# Fitting a minibinder to a helical patch on a DUF4214 protein

The surface this binder covers is mostly helical and largely hydrophobic, with an aspartate and an arginine among its nonpolar side chains. It belongs to a DUF4214 domain-containing protein from Burkholderiales. All structures and binding outcomes here are model predictions, not assay measurements.

Target: MHLRQALLEGCAMAIISGKFGGSENITGTLGDDTIFPYTGFDLIDGGAGLDTVSAAFSRANVAFTKRNGLTTMDLVSGASTANTQWRLKNVERVSFDDGGVALDLLATQAAGKAALLIGAAAGAATLKDQLITGAVIRYFDSGATLLDGANALVGSGIIAGFAGGSDNTAFVNLLYRNLFDTAPSAETTAQLTALLDSNAYTQASLLASAAALQLNQDHIHLVGLQTTGLYFF

Starting binder: MSSRERREKFFRRLERIMKVLRRKPGEAAFKLYNIADVLYAFYRKGRISDESVEEAEKRLQEMIDEGGFPDEDFED

Modelled complex:
């Protein structure tokens, strides 16, 4: 293998295996890791990078909680329930037989940005659609900013498709309904539309700004998602 | 062309675009693939209305042109 190729492959993935049973400390590299802890009571620190823990379980058979500041996954049903608990530090994803769970849900992290943008652009209930959620998470895995994502949704016509038009008034009505679950007043519509008509904001910059607001974070229940994980395909 | 026929044509074009771009190297192909993936997911879930397909087609073609991809790349 050529040295350049080996360095690129090393940066792209490292595979780390634990052991069956017992209790282990498993530590990742500075790169993107895939970790197979197997059974047992393991402490797993993924380190830097986008790190995935791989589980040969169904997502329905585990429970995620927070204990002492760490995300904890317990195997709570299925064939062998007694002997698996993972304490997860610096782990972004858990891959299961039937899909993924994203744990990188701070507002600045990829899955957090995905959740925020989906809430503002498509409504909080859309986070239950695992195909949509997965596509948006993968988009942000590239390192895109929230504004980049907003520009992509506006530029691709997705926002106009939701709003029923590309005009600023249709956009404002869409955004307001997604954040507040109700139609804006005529006064509010005029005030928000003026931000776009005056070029103080573009549709994308207003969408990104709204997605980042505490009110959107509360409306999508981002703190709750940080405990349970965000399920995706 | 009817709105139903345009919608079906757009959906098949999206599938072809994603299939081709998955194999292409480079940042432009990667970015367009990711946008197409999001659009496809929303379209499959009925979140893009039939009336909006014409605008979505136009904007997708603009992104293809901006990325420097000739239309021949996405034909059978």
């Amino acid at each position: 293998m050529h040295l350049r190729q080996a360095l690129l492959e090393g940066c792209a993935m490292a595979i780390i295996s634990g052991k069956f049973g017992g209790s282990e400390n498993i530590t990742g590299t500075l790169g993107d890791d895939t970790i197979f802890p197997y059974t047992g009571f393991d402490l797993i620190d993924g380190g830097a990078g986008l790190d995935t823990v791989s589980a040969a379980f169904s997502r329905a058979n585990v429970a995620f909680t927070k204990r002492n500041g760490l995300t904890t996954m317990d195997l709570v049903s299925g064939a062998s329930t007694a002997n698996t608990q993972w304490r997860l530090k610096n782990v972004e994803r858990v891959s299961f037989d039937d899909g993924g769970v994203a744990l990188d849900l701070l507002a600045t992290q990829a899955a957090g940005k995905a959740a925020l943008l989906i809430g503002a652009a498509a409504g909080a209930a859309t986070l239950k659609d695992q195909l949509i959620t997965g596509a948006v998470i993968r988009y942000f895995d590239s390192g895109a900013t929230l504004l980049d994502g907003a520009n992509a949704l506006v530029g691709s016509g997705i926002i106009a498709g939701f709003a029923g038009g590309s005009d600023n008034t249709a956009f404002v009505n869409l955004l307001y309904r997604n954040l507040f679950d109700t139609a804006p007043s005529a006064e509010t519509t005029a005030q928000l539309t003026a931000l776009l008509d005056s070029n103080a904001y573009t549709q994308a910059s207003l969408l990104a700004s709204a997605a980042a607001l505490q009110l959107n974070q509360d409306h999508i229940h981002l703190v709750g998602l940080q405990t349970t994980g965000l399920y995706f395909f | 062309m009817s709105s139903r026929e345009r919608r079906e044509k757009f959906f098949r074009r999206l599938e072809r675009i994603m299939k081709v771009l998955r194999r292409k190297p480079g940042e432009a192909a990667f970015k367009l693939y990711n946008i197409a993936d999001v659009l496809y997911a929303f379209y499959r879930k009925g979140r893009i209305s039939d009336e909006s397909v014409e605008e979505a087609e136009k904007r997708l073609q603009e992104m293809i042109d901006e990325g420097g991809f000739p239309d021949e790349d996405f034909e059978d």

The 76-residue binder docks through its second and third helices and the loop between them. Below, residues numbered above 100 are the target's, and the rest are the binder's. Each step modifies the current lead, the best design so far, and is compared with it.

## Lysine 45 to arginine

Lys45, in helix 2, lies against the target's Leu131 and Ile132 and forms a salt bridge with Asp129. How does another positive side chain fare?

Predicted binding is improved, making this the current lead. Arginine keeps the same partners, and its broad guanidinium group may pair better with the aspartate.

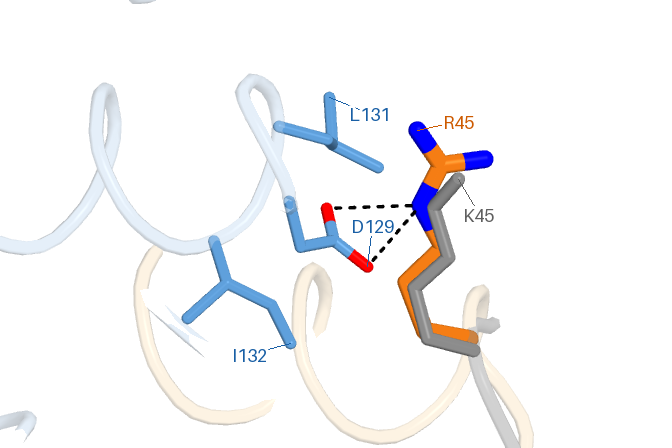
Lysine 45 (gray) to arginine (orange), with target Asp129, Leu131 and Ile132 (blue). Each close-up shows one of several predicted models, with close polar atoms joined by dashes; the description keeps to bonds found in a majority of the models.

## Phenylalanine 42 to histidine

Phe42, in helix 2, nestles among Ala122, Ile132, Ile158 and Phe162. Can histidine stand in?

Predicted binding is sharply reduced, and no reliable pose emerges. A polar ring probably suits this greasy pocket poorly.

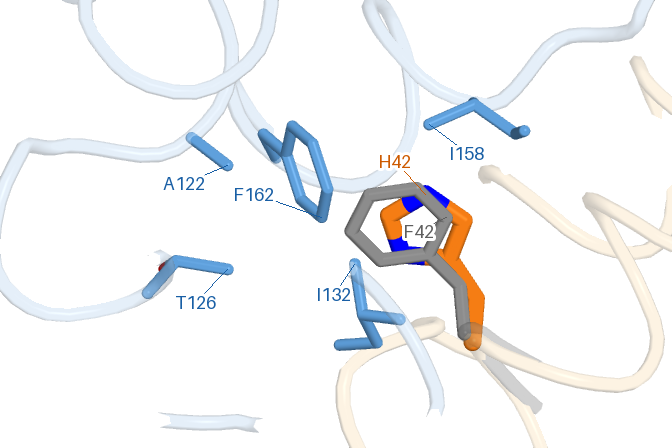
Phenylalanine 42 to histidine, overlaid on the earlier pose, near target Ile132, Ile158 and Phe162.

## Methionine 63 to leucine

Met63, in helix 3, rests on Gly155 and Ser156. What does leucine do?

Predicted binding is essentially unchanged. Leu63 makes no lasting contact, suggesting that this packing is dispensable.

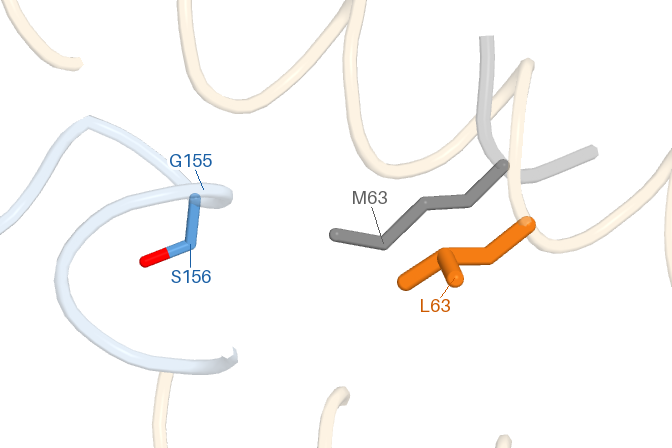
Methionine 63 to leucine, near target Gly155 and Ser156.

## Aspartate 37 to leucine, phenylalanine 42 to leucine, arginine 47 to glutamine, serine 52 to tyrosine

Asp37 (helix 2) pairs with Arg138, and Phe42 occupies its pocket. The loop's Arg47 hydrogen-bonds to Thr126 and Ala122's backbone, while Ser52 (helix 3) touches Gly161. What if all four change?

Predicted binding is greatly reduced, leaving the pose uncertain. Losing the charge pair or the ring could be responsible, but no replacement is isolated.

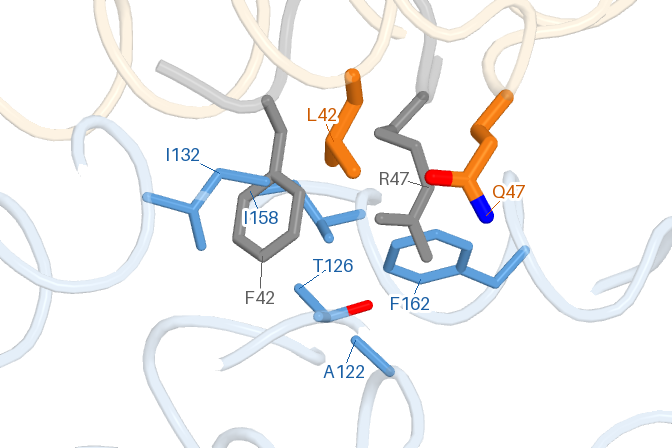
Phenylalanine 42 to leucine and arginine 47 to glutamine, near target Ala122, Thr126 and Phe162.

## Phenylalanine 42 to tyrosine

How does Phe42's pocket respond to an added hydroxyl?

With tyrosine, predicted binding is severely reduced and the binder cannot be placed confidently. As with histidine, burying a polar group is the likely cost.

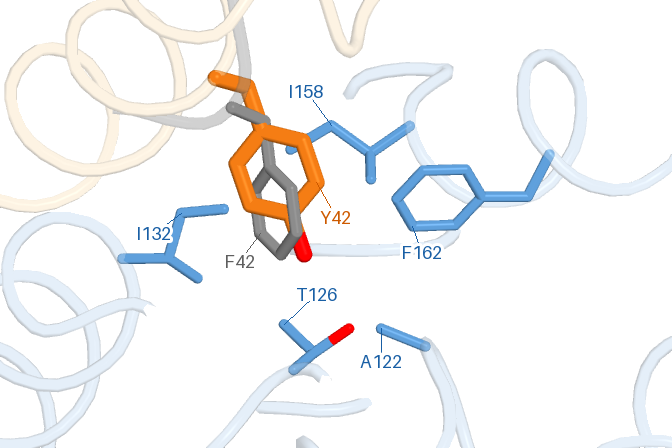
Phenylalanine 42 to tyrosine, near target Ala122, Ile132, Ile158 and Phe162.

## Aspartate 37 to serine, arginine 45 to asparagine, glutamate 51 to histidine, arginine 59 to valine

Asp37 and Arg45 form salt bridges. In helix 3, Glu51 grazes Gly164 and Arg59 lies on Gly155 and Ser156. What follows from replacing these charges?

Predicted binding is much reduced. Asn45 hydrogen-bonds to Asp129 and Val59 touches Ser156, while Ser37 and His51 only brush the target. Both salt bridges vanish, a plausible but unproven cause.

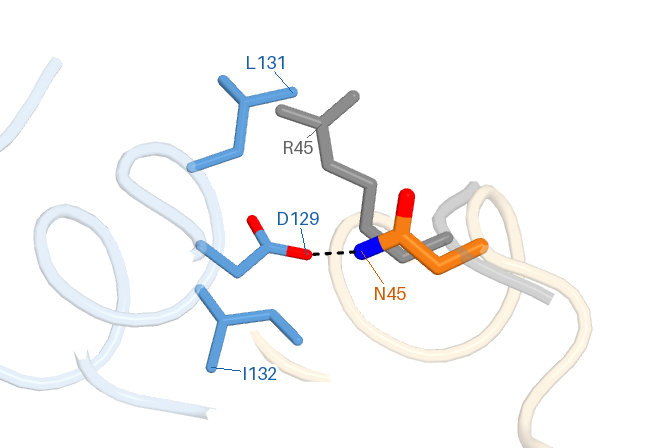
Arginine 45 to asparagine, near target Asp129, Leu131 and Ile132.

## Valine 38 to alanine, serine 52 to methionine

Val38, in helix 2, meets Ala135 and Val136, and Ser52 meets Gly161. What happens when one shrinks and the other grows?

Predicted binding is steeply reduced, with no dependable pose. Alanine may leave a gap, or methionine may crowd the target's backbone.

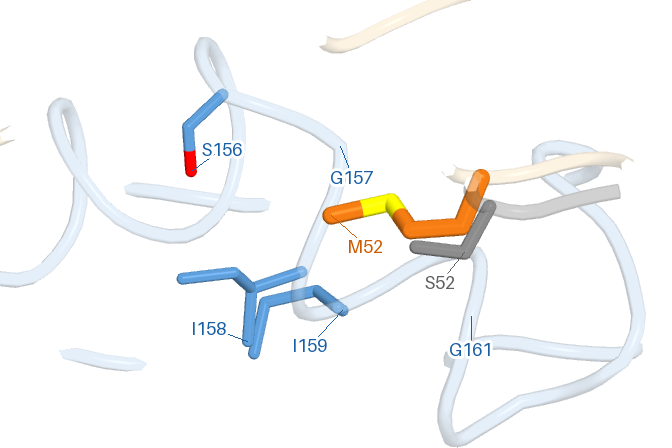
Serine 52 to methionine, near target Gly157, Ile158 and Gly161.

## Alanine 41 to glycine

Ala41, in helix 2, touches Leu131 and Ile132. How much does its methyl group matter?

Predicted binding is heavily reduced, and the docking becomes uncertain. Glycine probably both removes snug packing and loosens the helix.

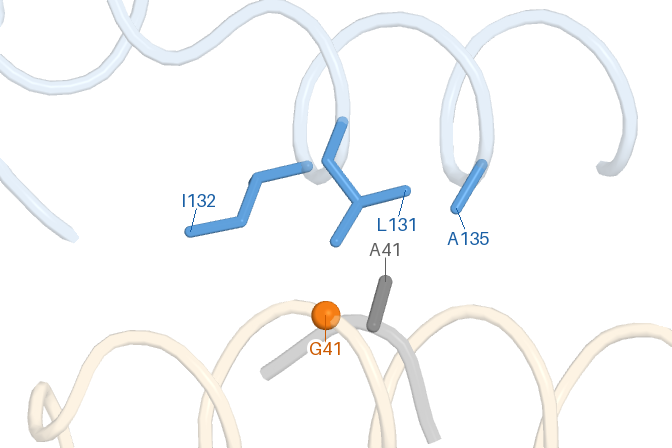
Alanine 41 to glycine, near target Leu131, Ile132 and Ala135.

## Serine 52 to alanine

Ser52 sits against Gly161. Is its hydroxyl needed?

Predicted binding is about the same, so serine stays. Ala52 touches Gly157, and either small residue seems to fit.

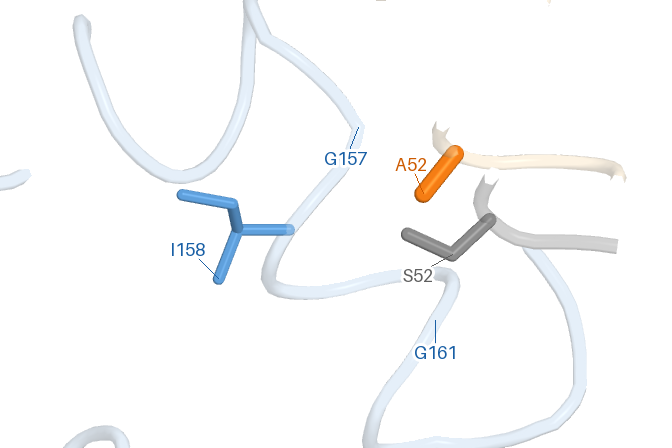
Serine 52 to alanine, near target Gly157, Ile158 and Gly161.

## Phenylalanine 42 to isoleucine, arginine 59 to lysine

Phe42 fills its pocket, and Arg59 covers Gly155 and Ser156. How do isoleucine and lysine compare?

Predicted binding is reduced. Ile42 keeps Ile132, Ile158 and Phe162 but misses Ala122, while Lys59 touches Ser156 and Gly157. The pocket may be underfilled, though lysine could contribute.

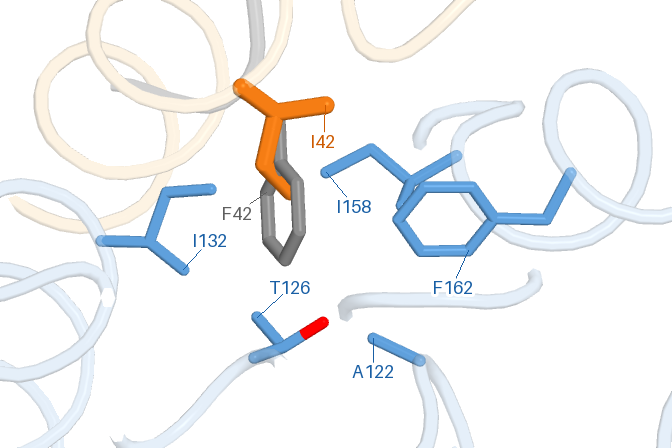
Phenylalanine 42 to isoleucine, near target Ala122, Ile132, Ile158 and Phe162.

## Arginine 45 to isoleucine, arginine 47 to phenylalanine

These arginines reach Asp129, Ala122 and Thr126. What if both turn hydrophobic?

The pair leaves predicted binding reduced. Ile45 retains only Ile132, and Phe47 skims Gly161 and Phe162. The binder's Arg44 takes over the salt bridge to Asp129, but packing lost at Ile35, Ala41 and Phe42 may outweigh it.

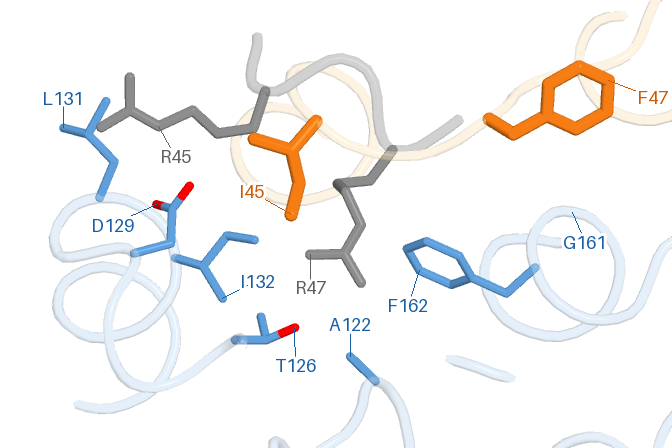
Arginine 45 to isoleucine and arginine 47 to phenylalanine, near target Asp129, Ile132 and Phe162.

## Arginine 47 to histidine, alanine 56 to asparagine

Arg47 hydrogen-bonds to Ala122 and Thr126, while Ala56, in helix 3, hardly reaches Ser156. What does this pair change?

Predicted binding is improved, and both replacements enter the current lead. His47 trades those bonds for packing on Phe162, and Asn56 hydrogen-bonds to Ser156's backbone. Either could help, as could Phe42's new contacts with Val136 and Leu153.

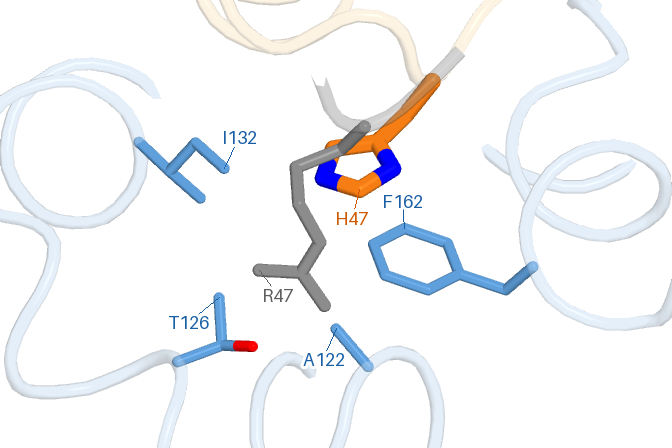
Arginine 47 to histidine, near target Ala122, Thr126 and Phe162.

## Serine 52 to alanine, alongside Asn56

Ser52 now just brushes Ser156 and Gly157. Does alanine behave differently here?

Predicted binding is again effectively unchanged. Alanine makes the same faint contacts, so the hydroxyl apparently adds little.

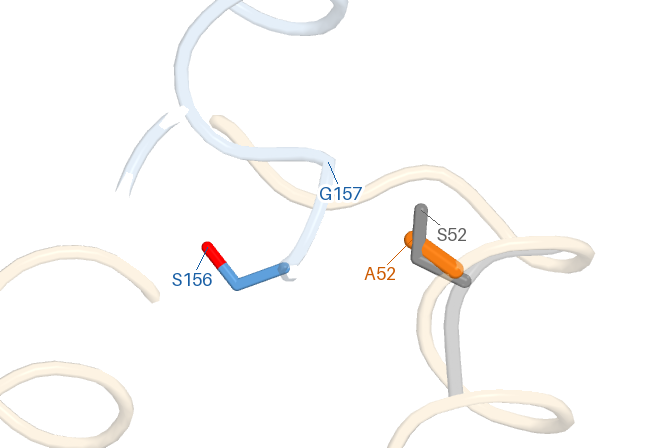
Serine 52 to alanine, near target Ser156 and Gly157.

## Leucine 21 to alanine

Leu21, in helix 1, has no regular target partner. What does trimming it do?

Predicted binding holds level, probably because Ala21 also stays clear of the interface.

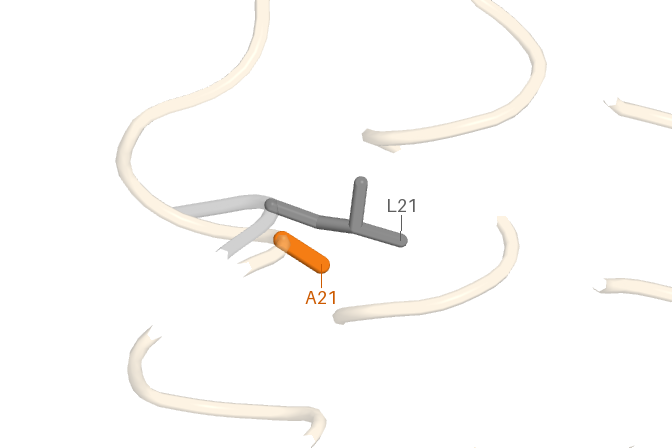
Leucine 21 to alanine, with no target residue close enough to draw.

## Histidine 47 to isoleucine

His47 leans on Phe162. How does a nonpolar side chain fare?

Predicted binding is virtually unchanged, and histidine remains. Ile47 adds Ile158 and Gly161, but lost packing at Val38 and Arg45 may offset that.

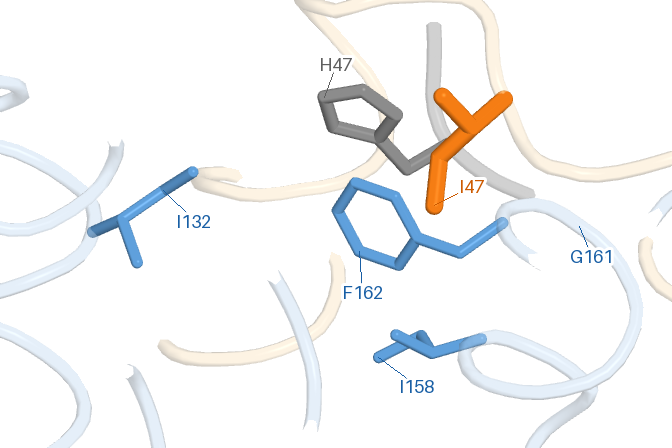
Histidine 47 to isoleucine, near target Ile158, Gly161 and Phe162.

## Alanine 28 to glycine, asparagine 34 to leucine, valine 38 to isoleucine, arginine 44 to valine

Along helix 2, Ala28 has no steady partner, Asn34 touches Tyr139, Val38 meets Ala135 and Tyr139, and Arg44 meets Leu131. What do these replacements do together?

Predicted binding is improved, and all four join the current lead. Leu34 adds Arg138, Ile38 adds Val136 and Ile158, Val44 keeps Leu131, and Gly28 stays clear. Fuller hydrophobic packing is a likely reason, though no single replacement can claim it.

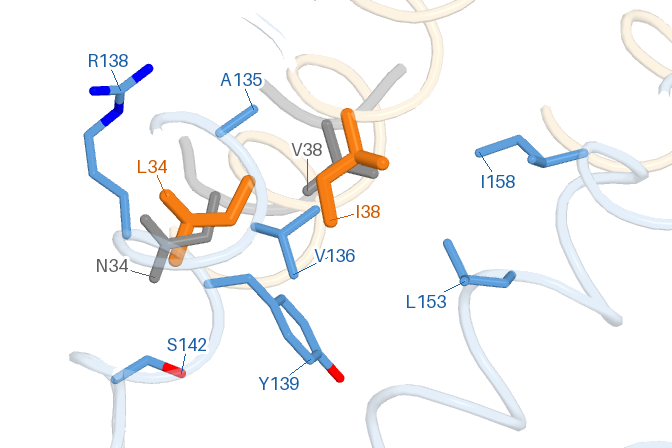
Valine 38 to isoleucine and asparagine 34 to leucine, near target Val136, Arg138, Tyr139 and Ile158.

## Tyrosine 33 to phenylalanine, glutamate 66 to alanine

Neither Tyr33 (helix 2) nor Glu66 (helix 3) consistently touches the target. Do their polar groups matter?

Predicted binding barely moves, presumably because the new side chains also miss the target.

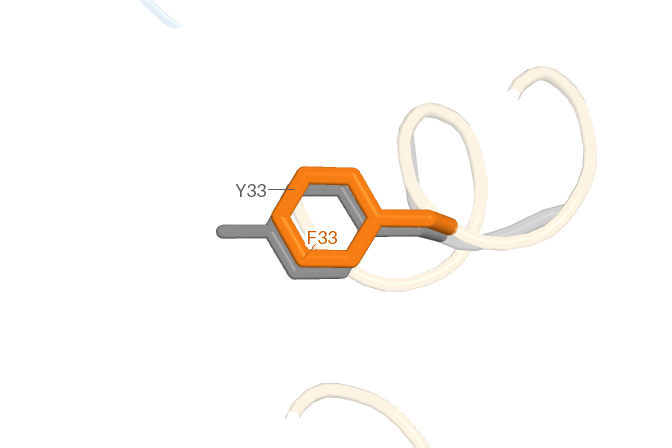
Tyrosine 33 to phenylalanine, with no target residue close enough to draw.

## Isoleucine 35 to phenylalanine

Ile35, in helix 2, sits against Tyr139 and Ala152. What does a ring do here?

Predicted binding is reduced. The pose shifts, Phe35 merely grazes Ser156, and the binder's Leu39 loses Ile158. The ring is probably too bulky.

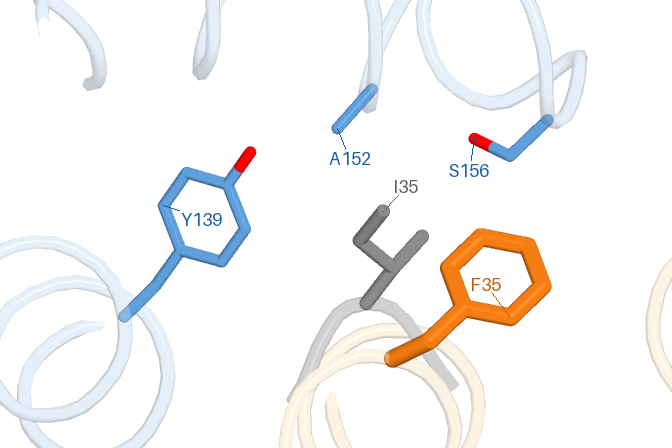
Isoleucine 35 to phenylalanine, near target Tyr139, Ala152 and Ser156.

## What this target wants

The best design carries Gly28, Leu34, Ile38, Val44, Arg45, His47 and Asn56. Its predicted binding is greatly improved over the start, with a confidently modelled interface.

Final binder: MSSRERREKFFRRLERIMKVLRRKPGEGAFKLYLIADILYAFYVRGHISDESVEENEKRLQEMIDEGGFPDEDFED

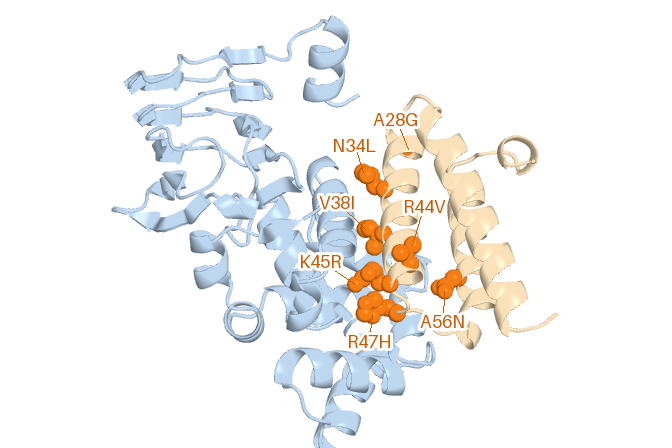
The final complex, with target pale blue, binder pale orange and changed side chains as orange spheres.

The predictions favor a hydrophobic face on helix 2: phenylalanine at 42 for the pocket, alanine at 41, and aliphatic side chains at 34, 35, 38 and 39. Charges flank that face, with arginine at 45 facing Asp129 and aspartate at 37 facing Arg138, although Asp37 is never tested alone.

In the loop, position 47 accepts histidine or isoleucine against Phe162. On helix 3, the favored design has a small residue at 52, with Asn56 and Arg59 hydrogen-bonding to the target's backbone between Val154 and Gly157.

The predictions argue against polar rings at 42, glycine at 41 and a bulky ring at 35. Combinations that remove both salt bridges or enlarge position 52 also fare badly, though the blame there is less certain.